Student: The target comes from the peptidoglycan-binding protein ArfA of the Burkholderia cepacia complex: MLSERADHTYSQVSVTGFTDSVGSDDYNLALSKRRAESVAAYLKAHGLKTDSLTVTGRGKADPVASNATPEGRATNRRVEISLTR

The starting binder is a nanobody: QVQLVESGGGLVQAGGSLRLSCAASRRAKIILTAAWFRQAPGKEREFVAKINFVDDSTTYGDSVKGRFTISRDKGKNTVYLQMDSLKPEDTAVYYCAADPNFGYSTLTSAYGYWGQGTQVTVSS

Predicted complex (target, then binder):
Amino acid sequence: MLSERADHTYSQVSVTGFTDSVGSDDYNLALSKRRAESVAAYLKAHGLKTDSLTVTGRGKADPVASNATPEGRATNRRVEISLTR
Amino acid sequence: QVQLVESGGGLVQAGGSLRLSCAASRRAKIILTAAWFRQAPGKEREFVAKINFVDDSTTYGDSVKGRFTISRDKGKNTVYLQMDSLKPEDTAVYYCAADPNFGYSTLTSAYGYWGQGTQVTVSS
């Protein structure tokens, strides 16, 4: 983390993985879940505390950029973090 | 809010080196990705380099690959850009950017936090 302040306590944390459109739906669901799990493990190891942690893979769902370009596909390959105190 | 502060810019002759730093200056939300962008006069902001904090993976823009190195210091909450073999074409304002999400994007729209920039001028 850019900030080393480790006192991050939240009531809910959601870690959601996404892919671009390349590959099968099943492959991308599994890949996005593995990415989300890796990020969640990192956060827990670096001081995240929460009453409720949800880790989800959504595969190709919810693109935020065009899948027609390499730059857009790279942008869709992501893990989103939602934090609620 | 996260406040990002760049430093280390200046004037350097072609072939020389500079090291830029980016630090968070107040208590920050979780940040998992940091990047450098640059903007020359009259041009759009261009991706330079990024680092993902979860796995320390890095990506470079084609024009700087092999000459620039992005790195970080976990103990100081600082991201660096080592710039070697500088060319007049590298002259620009260099911006630090960061985001709470983990990702691979090279687009400015994927970064939620931005510094004010530091000038790098490479003379021929």

With each chain numbered sequentially, not by an antibody scheme, where do they meet?

Tutor: The binder's CDR3 runs along target residues Arg77 to Ile81, mostly a strand, and hydrogen-bonds to their backbone. CDR1 and CDR2 cover the target's Tyr42 and Leu43, on a helix, and its N-terminal Met1 and Leu2. Every structure and outcome here is computed, with no binding measurements behind it. Each trial mutates the parent sequence, meaning the best binder so far.

Student: The first trial puts alanine in place of Gly103, which grazes target Arg77 and Arg78. Would it bind less well than the parent sequence?

Tutor: Yes, far less well, by prediction, and no reliable pose emerges. The loop may need glycine's small size or backbone freedom.

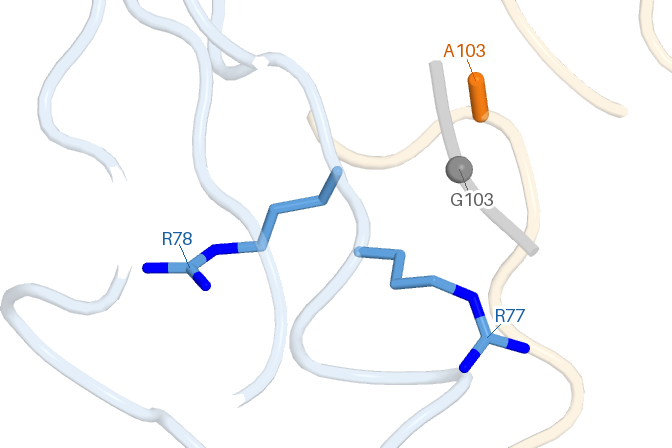
Alanine (orange) in place of Gly103 (gray), overlaid on the parent pose beside target Arg77 and Arg78 (blue). These views use one predicted model apiece and draw its polar contacts as dashes; a bond that most other predictions lack is treated as absent in the text.

Student: Ser105 touches and hydrogen-bonds to target Thr75. Is tryptophan in place of Ser105 harmful or helpful to the complex?

Tutor: Very harmful, the model says, and the binder's placement becomes uncertain. The hydroxyl is gone, and a large indole probably fits poorly here.

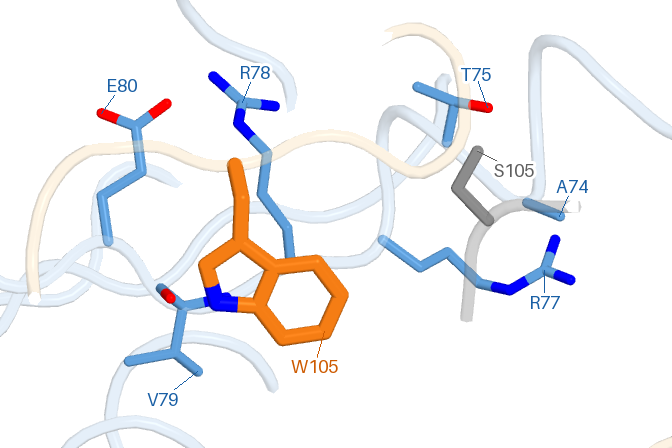
Tryptophan in place of Ser105, overlaid on the parent pose near target Ala74 and Thr75.

Student: Pro100 brushes target Ile81, and Leu107 rests against target Glu71. What are phenylalanine in place of Pro100 and serine in place of Leu107 likely to do to binding?

Tutor: They are predicted to diminish it greatly, leaving no dependable pose. Losing proline's rigidity or leucine's packing could be responsible.

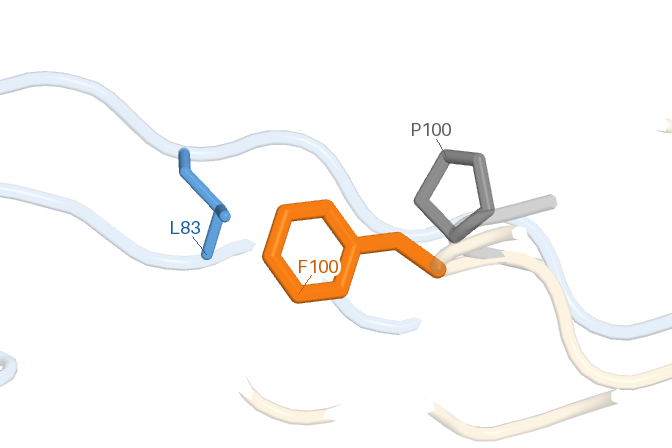
Phenylalanine in place of Pro100, with target Leu83.

Student: Asn101 contacts target Val79 and Glu80 and hydrogen-bonds to Ile81's backbone. Phe102 contacts target Val39 and Val79, sharing a backbone hydrogen bond with the latter. Would aspartate in place of Asn101, with leucine in place of Phe102, bind less well?

Tutor: Yes, predicted binding is much poorer, with no clear pose. Aspartate lacks asparagine's side-chain hydrogen-bond donor, which may matter, but either mutation could be at fault.

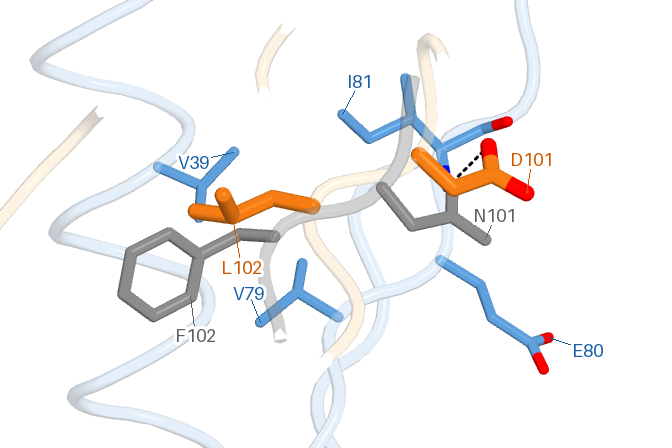
Aspartate in place of Asn101 and leucine in place of Phe102, with target Val39, Val79 and Ile81.

Student: Lys29, in CDR1, has no lasting contact with the target. Is glutamate in place of Lys29 harmful or helpful?

Tutor: Helpful, by prediction, so this becomes the parent sequence. Glu29 only skims target Ser3 and Arg5, though its negative charge may suit that arginine. Binder Ala24 and Ile31 gain backbone hydrogen bonds to target Met1 and Ser3 respectively, while binder Phe53 leaves Met1. The benefit may therefore be indirect, through a better-held N-terminus.

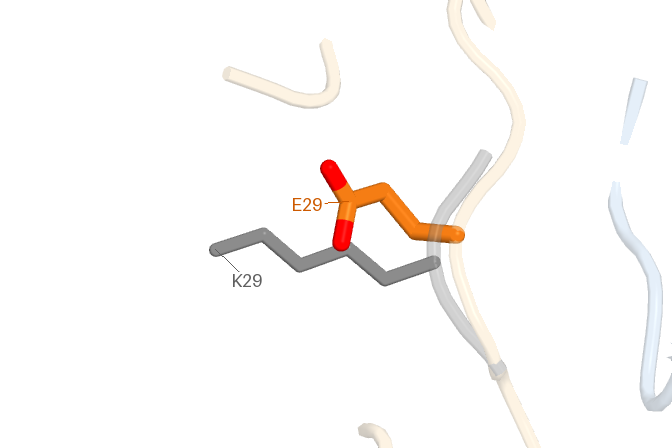
Glutamate in place of Lys29, with no target residue near enough to draw.

Student: What's phenylalanine in place of Asn101 likely to do, given the asparagine's contacts with target Val79, Glu80 and Ile81?

Tutor: Likely diminish binding sharply, as the model finds no convincing pose. A phenyl ring cannot hydrogen-bond to the strand as the amide does, and may crowd it.

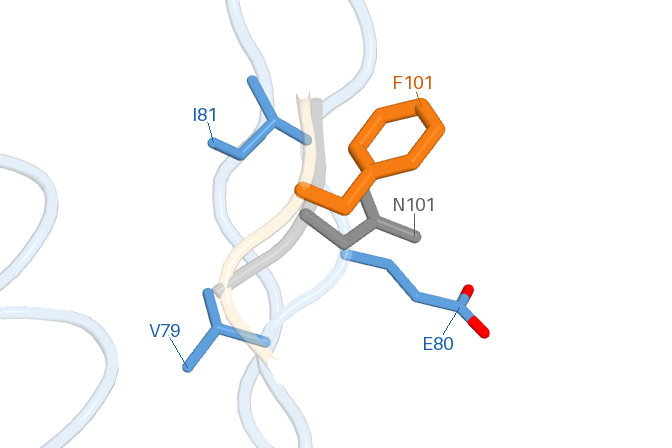
Phenylalanine in place of Asn101, with target Val79, Glu80 and Ile81.

Student: Leu32 sits against target Glu4, Leu43 and Ile81, and Leu107 against target Glu71. Would tryptophan in place of Leu32, with lysine in place of Leu107, bind less well?

Tutor: Yes, far less well in the prediction, with the pose unresolved. Tryptophan may overfill a largely hydrophobic spot between helix and strand, although the lysine could contribute.

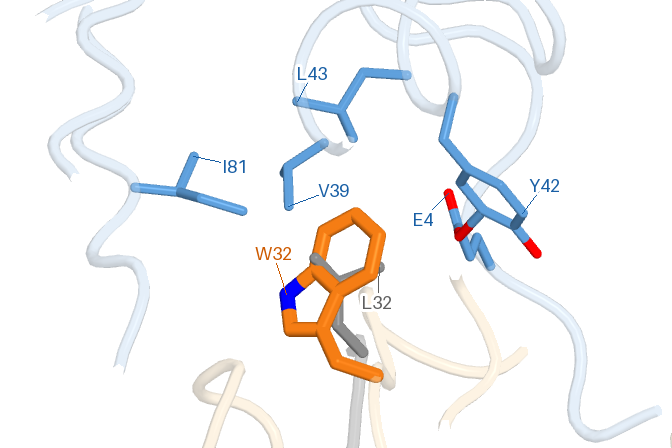
Tryptophan in place of Leu32, with target Tyr42, Leu43 and Ile81.

Student: Tyr104 lies against target Ala74 and Arg77. Is arginine in place of Tyr104 harmful or helpful?

Tutor: Severely harmful, as computed, and no trustworthy pose remains. A positive charge is plausibly unwelcome near the target's Arg77 and Arg35.

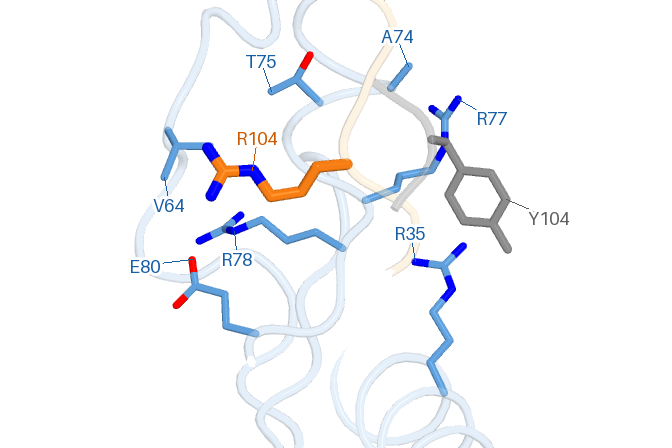
Arginine in place of Tyr104, overlaid on the parent pose near target Arg35, Ala74 and Arg77.

Student: What's arginine in place of Tyr104 likely to do alongside methionine in place of Leu107, the neighbor of target Glu71?

Tutor: Again, binding is expected to fall far below the parent sequence, without a settled pose. Methionine does not offset the suspected charge repulsion.

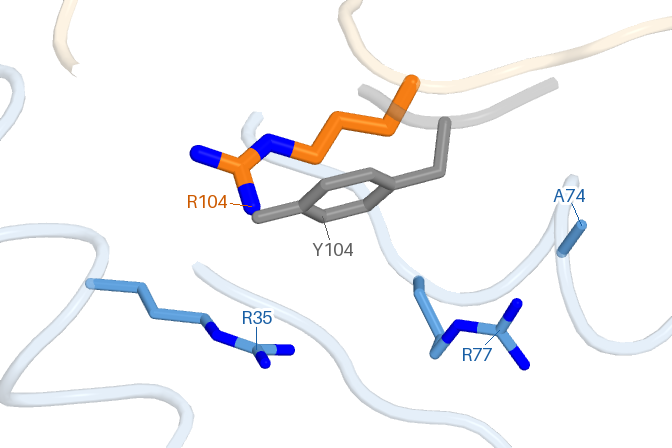
Arginine in place of Tyr104, with target Arg35, Ala74 and Arg77.

Student: Ala98, at the base of CDR3, just reaches target Leu2. Would histidine in place of Ala98 bind less well?

Tutor: Yes, less well, the model suggests. His98 makes no consistent target contact, the binder shifts, and its framework Ala24 loses hold of target Met1 and Leu2. The larger side chain may disturb how that terminus sits.

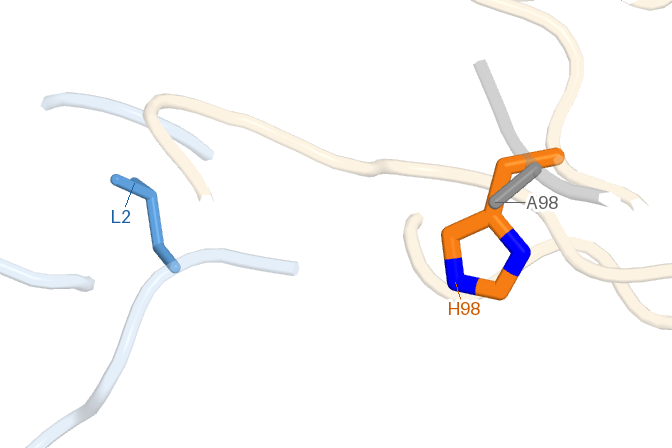
Histidine in place of Ala98, with target Leu2.

Student: Arg27 has no stable target contact, while Ile31 touches target Leu2 and shares a backbone hydrogen bond with Ser3. Is asparagine in place of Arg27, with lysine in place of Ile31, harmful or helpful?

Tutor: Very harmful in the model, which cannot place the binder reliably. Lysine is probably a poor partner for the hydrophobic Leu2, but this trial cannot separate the mutations.

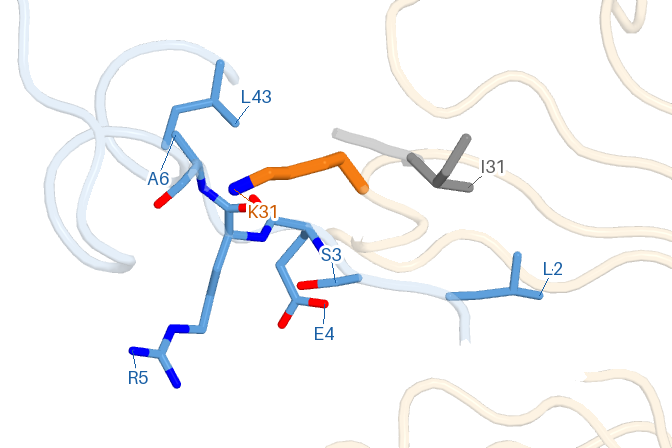
Lysine in place of Ile31, overlaid on the parent pose near target Leu2 and Ser3.

Student: Tyr104 contacts target Ala74 and Arg77, and Thr106 grazes target Glu71. What are methionine in place of Tyr104 and arginine in place of Thr106 likely to do?

Tutor: Greatly diminish predicted binding. Met104 keeps both contacts, while Arg106 finds no steady partner. Binder Phe53 regains target Met1, but the backbone bonds to target Met1 and Ser3 disappear, as does binder Ala28's contact with target Asp7. Those distant losses may matter, since the local contacts hardly explain the drop.

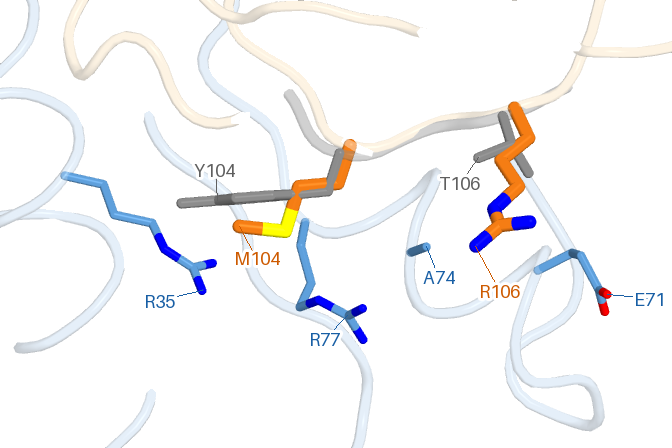
Methionine in place of Tyr104 and arginine in place of Thr106, with target Glu71, Ala74 and Arg77.

Student: Phe102 leans on target Val39 and Val79, with a backbone hydrogen bond to Val79. Would aspartate in place of Phe102 bind less well?

Tutor: No, it is predicted to bind better, and Asp102 joins Glu29 in the parent sequence. Both contacts and the hydrogen bond survive, though binder Tyr104 loses target Ala74. The ring seems dispensable. A negative charge might suit this arginine-rich region, but no new contact accounts for the gain.

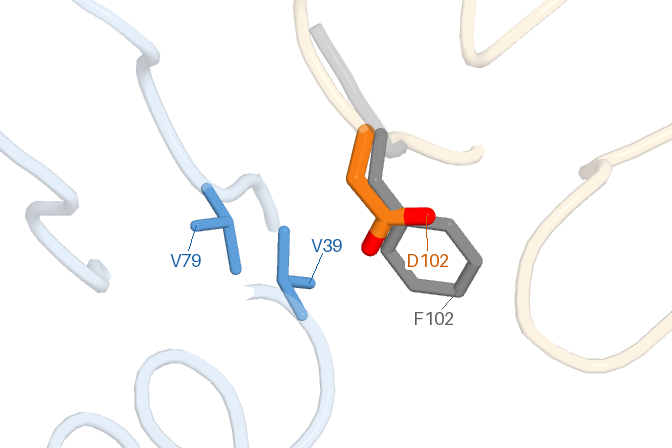
Aspartate in place of Phe102, with target Val39 and Val79.

Student: Asn101 now touches target Glu80 and still bonds to Ile81's backbone. In this new parent sequence, is phenylalanine in place of Asn101 harmful or helpful?

Tutor: Once more, very harmful by prediction, with no credible pose. The ring fails beside either residue at 102, suggesting that position 101 itself disfavors it.

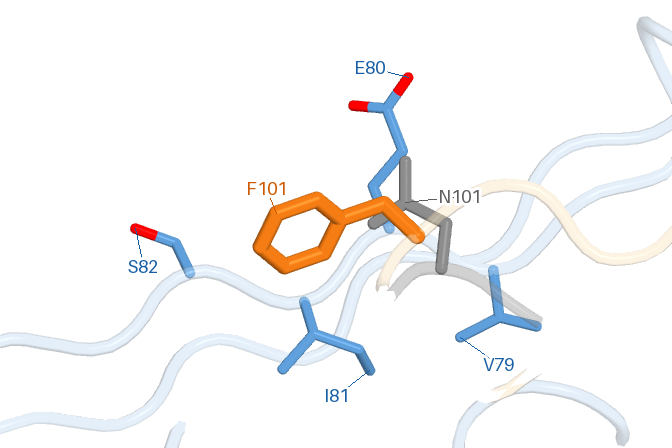
Phenylalanine in place of Asn101, overlaid on the parent pose near target Glu80 and Ile81.

Student: Arg26 makes no regular target contact, and Phe53, in CDR2, currently touches target Met1 and Leu2. What are leucine in place of Arg26 and valine in place of Phe53 likely to do?

Tutor: Likely enhance binding, according to the model, so both enter the parent sequence. Leu26 nestles against target Met1 and Leu2, and Val53 against Met1 and Tyr42. The pose shifts, bringing binder Ile30, Val54 and Tyr104 onto target Leu2, Ser38 and Ala74 respectively. Binder Leu32 loses target Leu43, binder Asn77 loses target Leu2, and Asn101 loses its bond to target Ile81. Better hydrophobic cover of the N-terminus may outweigh those losses, though neither mutation can be credited alone.

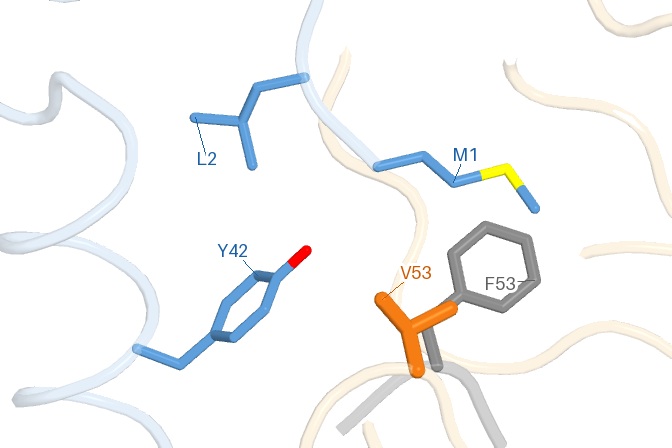
Valine in place of Phe53, with target Met1, Leu2 and Tyr42.

Student: Val54 contacts target Ser38, Val39 and Tyr42. Tyr104 contacts target Arg35, Ala74 and Arg77, with a backbone hydrogen bond to Arg77. Would leucine in place of Val54, with valine in place of Tyr104, bind less well?

Tutor: Yes, much less well, as computed, and the pose is uncertain. Leucine may crowd the helix, or valine may be too short to cover tyrosine's patch.

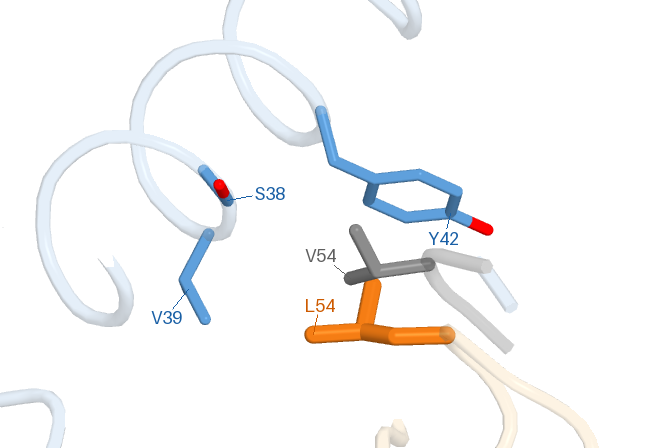
Leucine in place of Val54, with target Ser38, Val39 and Tyr42.

Student: Ser105 still touches and hydrogen-bonds to target Thr75. Is glycine in place of Ser105 harmful or helpful?

Tutor: Harmful, by prediction. Gly105 bonds to target Ala74's backbone instead, and binder Val54 loses target Ser38 and Val39. Binder Glu29 and Asn101 gain hydrogen bonds to target Ser3 and Ile81 respectively, and Leu32 regains target Leu43, but these apparently do not compensate. Serine may help anchor the loop.

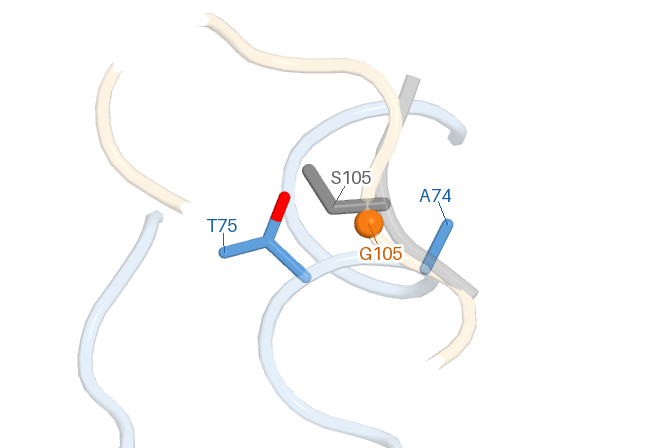
Glycine in place of Ser105, with target Ala74 and Thr75.

Student: Which design comes out best overall?

Tutor: The one carrying Leu26, Glu29, Val53 and Asp102. It is predicted to bind far better than the start, with a confidently modelled interface: QVQLVESGGGLVQAGGSLRLSCAASLRAEIILTAAWFRQAPGKEREFVAKINVVDDSTTYGDSVKGRFTISRDKGKNTVYLQMDSLKPEDTAVYYCAADPNDGYSTLTSAYGYWGQGTQVTVSS

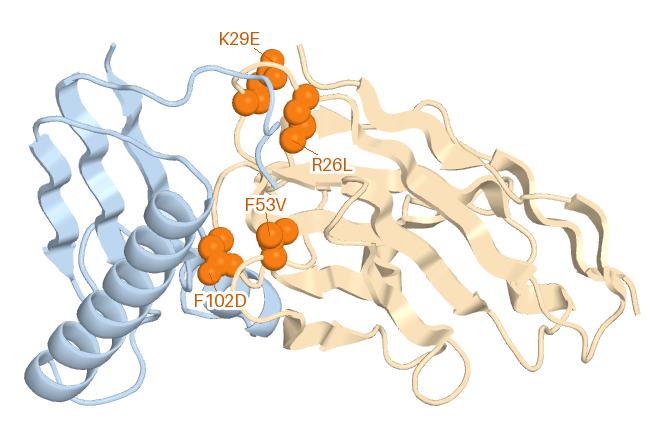
The whole final complex, with the target pale blue, the binder pale orange and the mutated side chains as orange spheres.

Student: So what does this target want from a binder?

Tutor: The predictions favor hydrophobic side chains over the target's N-terminus and the surface around its Tyr42, supplied by binder Leu26, Ile30, Ile31, Leu32, Val53 and Val54. They also favor a CDR3 that pairs its backbone with target Arg77 and Val79, using a compact polar Asn101, a tiny Gly103, an aromatic Tyr104 and Ser105's hydroxyl for target Thr75. Acidic residues are preferred to the originals at binder positions 29 and 102.

They disfavor added bulk at binder positions 98, 101, 103 and 105, arginine at 104 and glycine at 105. Lysine at 31, larger residues at 32 or 54, and replacements for Pro100 or Leu107 also look risky, though that evidence comes only from paired mutations.